Mutating a minibinder against the DnaA regulatory inactivator Hda

The starting design is a 79-residue minibinder that lays two helices against Hda from Methylococcaceae. All structures and binding effects here are computed rather than measured, and could be mistaken.

Target: MQQLPLQFEFKGNENFGNFYPENNQELLEQLKNCSAGNGQPFIFLHGQSGHGKTHLLHASCKHAQQQGRSSFYLGFTGSPLAEPEIVTGLENYDLVCLDDIDRIAGDSVWELAIFNLYNQLQGLGHALIVASSLKPNKAQFSLPDLRTRLNWGLTLSVNSLSDTGKIAALTLRAGQMGLEIPPAAGQFLLTHYHRNLASLWTLLEQLDRATLAAQRKLTVPFLKQFLTNNHDL

Starting binder: MSIDEYLEEFIRFTEQARRVMQLRYEQYAKKHKGGGGKKKVKKFLKLLIRQFPKIVEYNLNDFLSNVEQLQRRQQRQRQ

Predicted complex (target, then binder):
């Protein structure tokens, strides 16, 4: 389990170009503008776990870097949480991205630290993108001043991909790995495999290894056998 | 991207992470001069020392996974 990261995560393939947009086009434009130092400087991103929030935060950091701007990613996933002092100095980044911020809701010391970070970034004209599985009012933040800050910025929802959209996203990523997903295999997954996007990424990695090892193309019979032999997928 | 180019990106990442940690330590130490500040600075340093190797290890594992994926892509192209 990863402890709280202190800097921008190196993710070579998590960029805006390989995030399948479907119904998230406005979301992507707002994040790109914020990352470039334009548009809304404070964004609250919410959506279900496994639907691309972490990908979007990494993409935002990478986009900022490509624009010559400094960025920092800090995730609150995992246990134990670091102490709030870990955020000291983050105000000096052009863009700060905080993932799973609902994890610190109800912790008065953490909430005050995040509120102060908000104020410092605002005073310096820097940007902040936070992500949560819950909307600001549902996340049970206790500090009224923090709730005010979280609600006055731009709130954006990550729309879940349709089943067809999930297969399109899977096909896009597979192509980048050199793995072709034939239409029949895609259709089989649509009818028989109903899992979130994160689970599909895990499946894809395993199929890549398995098809290469077997020196087989990804066919419906192969996929069917693979899923039977790996029933926990 | 070649494996050598990808390795160079990972090396730059680790150097950037080290410099970021050093900068944050120095800024924290400067901010907390005086009486009780030494205890706070020591605690912050222990936090950074605990986090840096894990950050590097996490990203090294991600780097190695990406290299393996690149190698599989190249192997597929030869078949």
């Amino acid at each position: 389990m990863q402890q709280l990261p202190l800097q921008f995560e190196f993710k070579g393939n998590e960029n805006f170009g390989n995030f399948y947009p479907e119904n998230n086009q406005e979301l992507l434009e707002q994040l790109k503008n914020c990352s470039a130092g334009n548009g809304q400087p404070f964004i609250f991103l919410h959506g279900q776990s496994g639907h691309g929030k972490t990908h979007l935060l990494h993409a935002s950091c990478k986009h900022a870097q490509q624009q010559g701007r400094s960025s920092f990613y800090l995730g609150f996933t995992g246990s134990p949480l670091a102490e709030p002092e870990i955020v000291t100095g983050l105000e000096n980044y052009d863009l700060v991205c905080l993932d799973d911020i609902d994890r610190i809701a109800g912790d008065s010391v953490w909430e005050l630290a995040i509120f102060n970070l908000y104020n410092q970034l605002q005073g310096l004209g820097h940007a902040l993108i936070v992500a949560s599985s819950l909307k600001p009012n549902k996340a049970q933040f206790s500090l009224p001043d923090l709730r005010t800050r979280l609600n006055w910025g731009l709130t954006l929802s990550v729309n879940s991909l349709s089943d067809t959209g999930k297969i399109a996203a899977l096909t896009l990523r597979a192509g980048q790995m050199g793995l072709e997903i034939p239409p029949a295999a895609g259709q089989f997954l649509l009818t028989h495999y109903h899992r979130n996007l994160a689970s599909l990424w895990t499946l894809l990695e395993q199929l890549d290894r398995a098809t290469l090892a077997a020196q087989r193309k990804l066919t419906v019979p192969f996929l069917k056998q693979f899923l039977t032999n790996n029933h926990d997928l | 991207m070649s494996i050598d180019e990808y390795l160079e990106e990972f090396i730059r990442f680790t150097e950037q992470a080290r410099r970021v940690m050093q900068l944050r330590y120095e800024q924290y130490a400067k901010k907390h001069k005086g009486g009780g500040g030494k205890k706070k600075v020591k605690k912050f340093l222990k936090l950074l020392i605990r986090q840096f190797p894990k950050i590097v290890e996490y990203n090294l594992n991600d780097f190695l996974s990406n290299v393996e994926q690149l190698q599989r892509r190249q192997q597929r192209q030869r078949q």

On the binder's first helix, Arg24 hydrogen-bonds to the backbone of target Ile86 and Thr88. Near the end of its second helix, Arg72 and Arg76 meet an acidic patch formed by target Glu205 and Asp208. Each candidate is made from the current lead, initially this design, and compared with it.

Variant Q16H with R24M is predicted to be affinity-lowering. Both sites are on the first helix, where Gln16 has no stable partner. The candidate cannot be placed reliably, but methionine cannot donate Arg24's hydrogen bonds to the target backbone, a plausible cost.

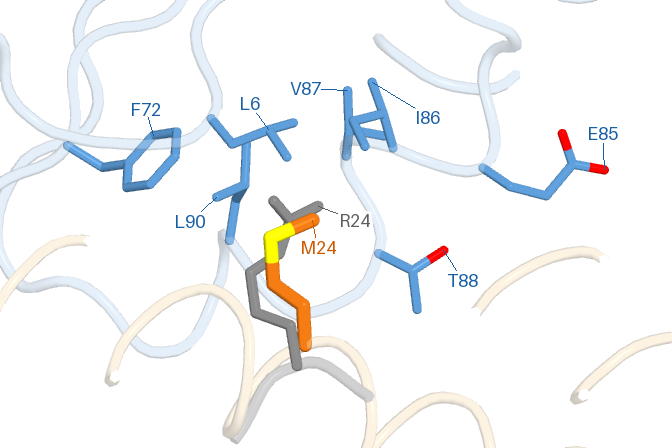
R24M laid onto the earlier pose near target Ile86 and Thr88, with the old side chain gray, the new one orange and target residues blue. In every panel, a dashed line is a polar contact in that particular model; some don't hold up in repeat predictions, and the text doesn't count them.

Relative to the current lead, E68D with R72E is predicted to disfavor complex formation. Binder Glu68 pairs with target Arg209, and binder Arg72 with target Glu205 and Asp208. No dependable pose emerges, though a glutamate facing those acids would probably be repelled.

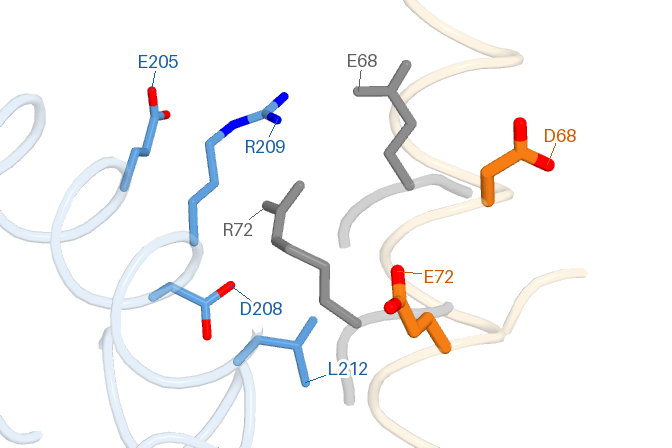
R72E and E68D near target Glu205, Asp208 and Arg209.

Introducing M21G, K31R and R73L lowers the binder's predicted affinity. Its Met21 and Lys31 make little or no contact, while its Arg73 hydrogen-bonds to the backbone of target Gln176. Leucine cannot replace that bond and glycine may weaken the first helix, but the new placement is too uncertain to tell.

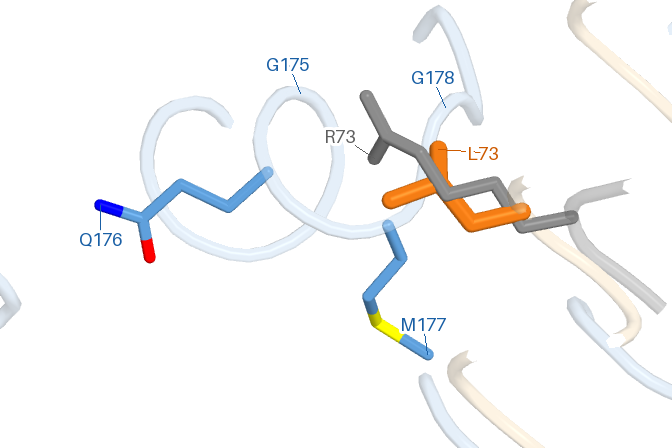
R73L near target Gln176 and Met177.

With R18L and I55M, the modelled association improves greatly, and this becomes the current lead. Binder position 18 stays out of contact, whereas Met55 on the second helix reaches target Phe72, which isoleucine did not. The pose shifts, bringing the first helix against target Gln65 and Ser70. Flexible methionine suits an aromatic neighbor and may drive the gain, though it is not tested alone.

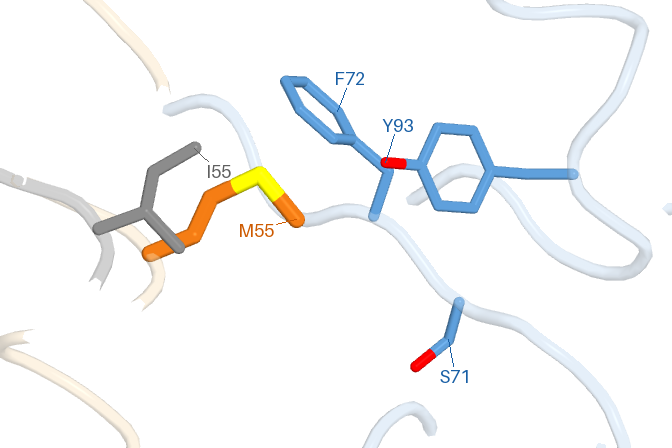
I55M near target Phe72, with the old binder laid onto the new pose.

L23F and L64F on the binder: predicted binding sharply down against the current lead. These leucines, one on each helix, rest against target Asn92 and Phe8 respectively. Rigid rings may be too bulky there, although there is no trustworthy pose to check.

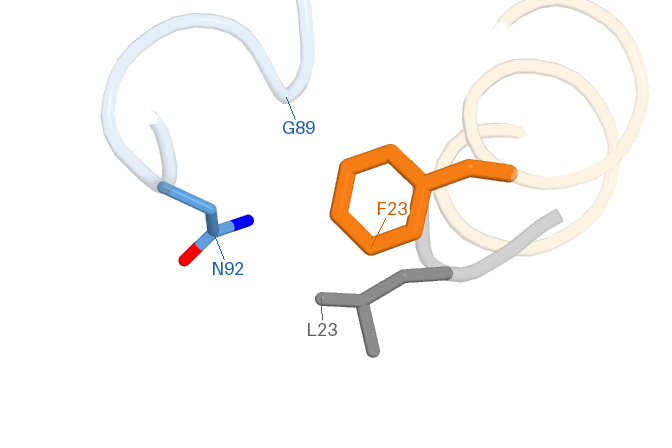
L23F near target Gly89 and Asn92.

The predicted grip of the F44G and Q51W variant loosens greatly. On the second helix, glycine gives up Phe44's packing against target Glu85 and Thr88. Binder Trp51 keeps glutamine's contact with target Ile86 but leaves Phe72 for Phe8, Pro80 and Ala82. The binder shifts and loses its recent contacts with target Gln65 and Ser70, so the added packing may come at the expense of overall fit.

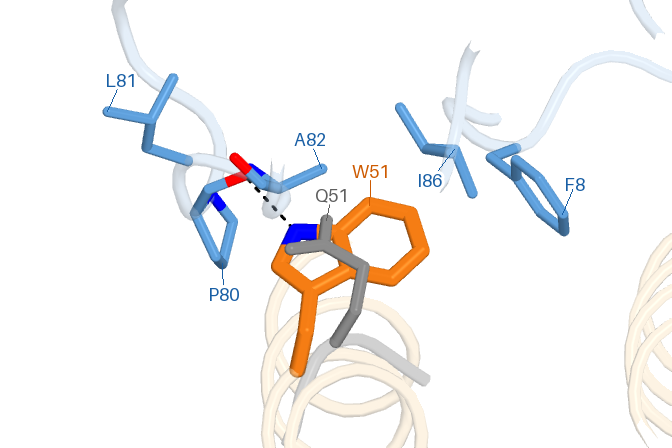
Q51W near target Phe8, Pro80 and Ile86, with the old binder laid onto the new pose.

Variant K43D with Q75F is predicted to be strongly affinity-lowering. In the current lead, binder Lys43 forms a salt bridge with target Glu83, and binder Gln75 lies against target Leu212. Placing acid against acid could hurt, as could the larger ring, but the candidate finds no convincing pose.

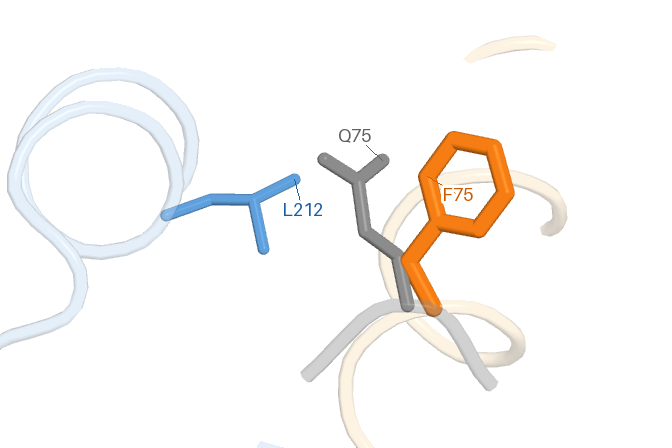
Q75F beside target Leu212.

Relative to the current lead, F13Y, R24E and S65P are predicted to strongly disfavor complex formation. Binder Phe13 lies against target Lys62 and Gln65, and binder Ser65 against target Gly12. The new arrangement is unresolved, but there are likely culprits: glutamate cannot supply binder Arg24's hydrogen bonds, and proline tends to break a helix.

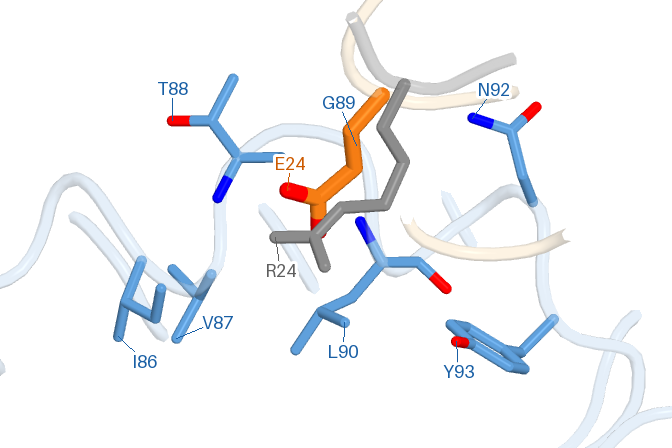
R24E laid onto the earlier pose near target Ile86, Thr88 and Gly89.

Introducing F13R and S65V raises predicted affinity, and both are carried forward. Binder Arg13 adds a hydrogen bond to target Gln65 that phenylalanine could not make, despite sitting near the like charge of target Lys62. Binder Val65 packs against target Asn13 instead of Gly12. Either mutation could be responsible, and the gain comes even though binder Glu68 loses its salt bridge.

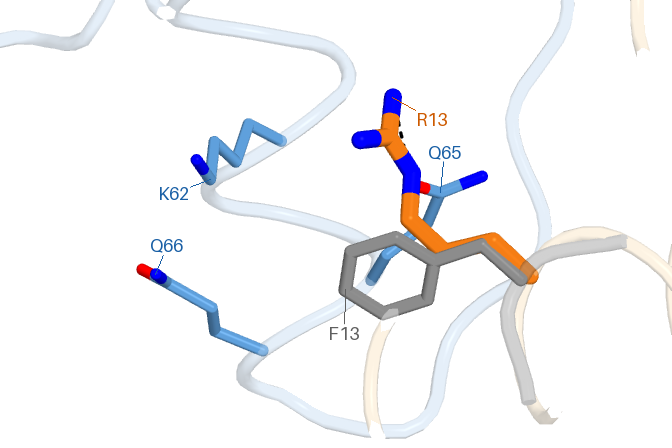
F13R near target Lys62 and Gln65.

With V20M, L47I and Q69L, the modelled association improves, giving a new current lead. The longer Met20 extends the binder's packing from target Tyr93 to Asn92 as well, and binder Ile47 adds target Ile86. Binder Leu69 trades a hydrogen bond to target Asn13 for hydrophobic contact with Met177. Binder Gln16 also gains hydrogen bonds to the backbone of target Arg69 and Ser71, so the benefit may be shared.

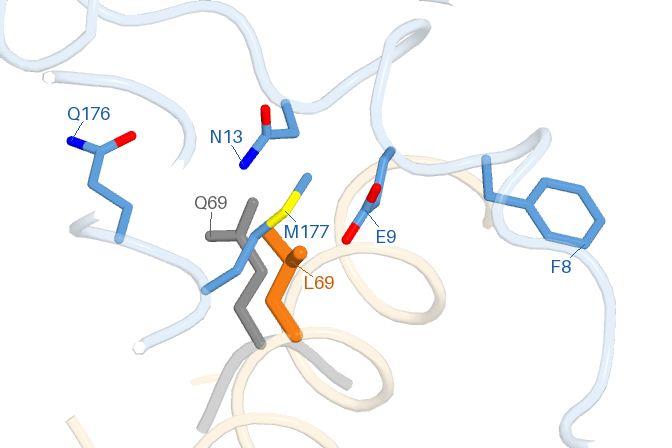
Q69L near target Asn13 and Met177.

F44R and Q75W on the binder: predicted binding far below the current lead. Binder Arg44 only grazes target Glu85 and Thr88, where the phenyl ring packed. Binder Trp75 loses glutamine's hydrogen bond to target Gln3 and its contact with Leu212. Both replacements appear to fit poorly, even with an acid next to the new arginine.

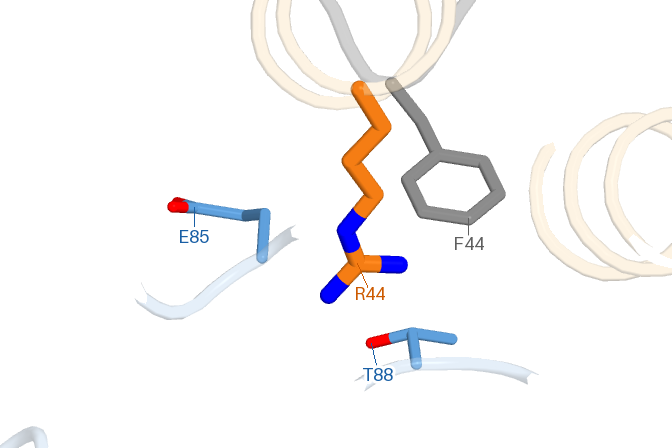
F44R near target Glu85 and Thr88.

The predicted grip of the R13A and E68D variant neither tightens nor loosens appreciably, so the current lead stays. Alanine drops the hydrogen bond to target Gln65, and the shorter aspartate no longer reaches target Leu6. Both contacts look dispensable, hinting that binder Val65, or simply removing binder Phe13, mattered in the earlier gain.

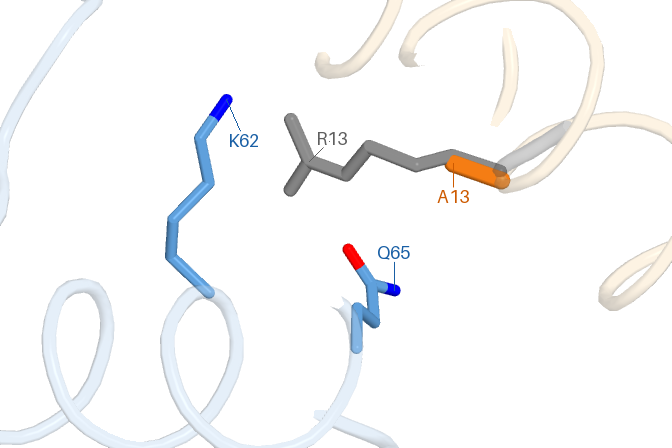
R13A near target Lys62 and Gln65.

The variant carrying Y28L, Y58L and R76Q is predicted to be affinity-lowering. Binder Leu28 still meets target Thr88, but binder Leu58 loses tyrosine's contacts with target Gly12 and His58. Binder Gln76 gives up arginine's whole network, including the salt bridge to target Asp208 and hydrogen bonds to Gly178 and Thr211. These second-helix losses are the likelier causes.

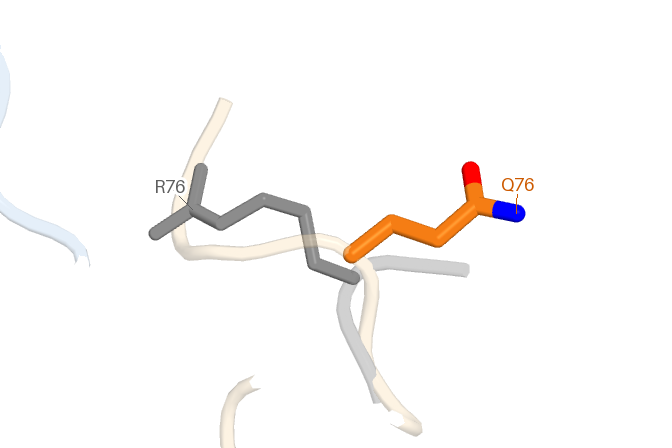
R76Q with the old binder laid onto the new pose and no target residue close enough to draw.

Relative to the current lead, I47V with Y58R is expected to leave complex formation about the same, and neither is kept. Valine loses target Glu83 but retains Glu85 and Ile86. Arginine gives up tyrosine's hydrogen bond to target His58 yet still packs there and reaches target Tyr73, suggesting that a long side chain can stand in for the ring.

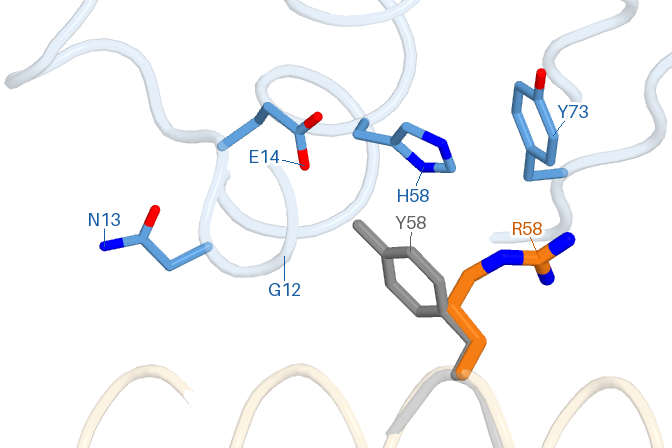
Y58R near target His58 and Tyr73.

Introducing N66H and R72L lowers predicted affinity. Binder His66 settles against target Asn13, which asparagine only brushed. Binder Leu72 still touches target Asp208 but forfeits the salt bridges to it and Glu205, along with hydrogen bonds to target Gln3 and Leu4. As with R72E, the missing positive charge is the probable problem.

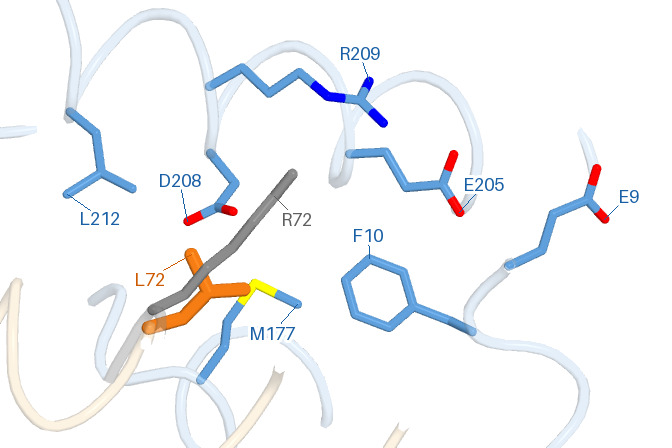
R72L near target Glu205 and Asp208.

With L23K, L69T and R76L, the modelled association deteriorates. Lysine and threonine keep their predecessors' partners, target Asn92 and Met177, but binder Leu76 merely skims target Gly178. This again points to the loss of the binder's Arg76 network, although the two more polar replacements may contribute.

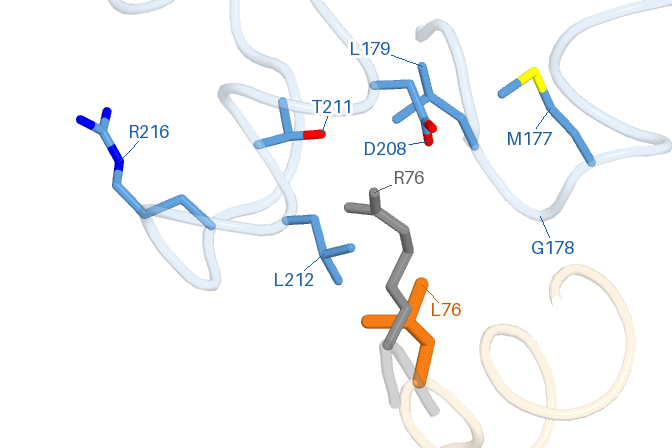
R76L near target Gly178, Asp208 and Thr211.

R72K and Q79D on the binder: predicted binding about flat, so the current lead stays. Lysine keeps the salt bridge to target Asp208 while losing the one to Glu205. At the binder's tip, Asp79 lets go of target Leu212 and Gln215. A positive charge at binder position 72 seems to matter more than arginine's full set of contacts.

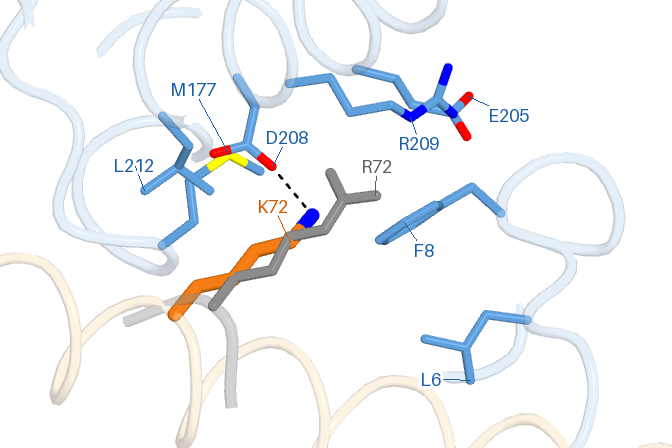
R72K near target Met177, Asp208 and Leu212.

The best design overall carries F13R, R18L, V20M, L47I, I55M, S65V and Q69L. It is predicted to bind far better than the start, with a confidently modelled interface.

Final binder: MSIDEYLEEFIRRTEQALRMMQLRYEQYAKKHKGGGGKKKVKKFLKILIRQFPKMVEYNLNDFLVNVELLQRRQQRQRQ

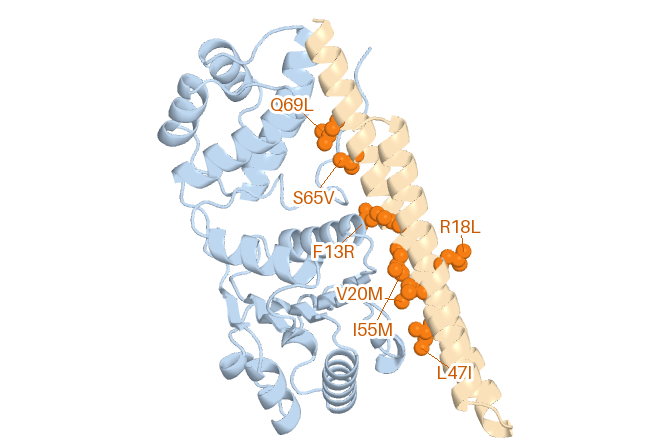
The final complex, with the target pale blue, the binder pale orange and mutated side chains as orange spheres.

For this target, the predictions favor medium-sized hydrophobic side chains along the binder's contact face: Met55 against target Phe72, Met20 against target Asn92 and Tyr93, Ile47 against target Ile86, Val65 against target Phe8 and Asn13, and Leu69 against target Met177. These arrive in combinations, so individual credit is uncertain.

They also favor keeping the binder's polar anchors: Gln16 and Arg24 for hydrogen bonds to the target backbone, and Arg76 plus arginine or lysine at 72 for the acidic patch around target Asp208. On the binder, Phe44 is best retained, position 58 accepts tyrosine or arginine, and positions 13 and 68 tolerate shorter side chains. Judging from the combined mutations, the changes to avoid in the binder are acids at 24, 43 or 72, bulky aromatics at 23, 51, 64 or 75, and glycine or proline within the helices.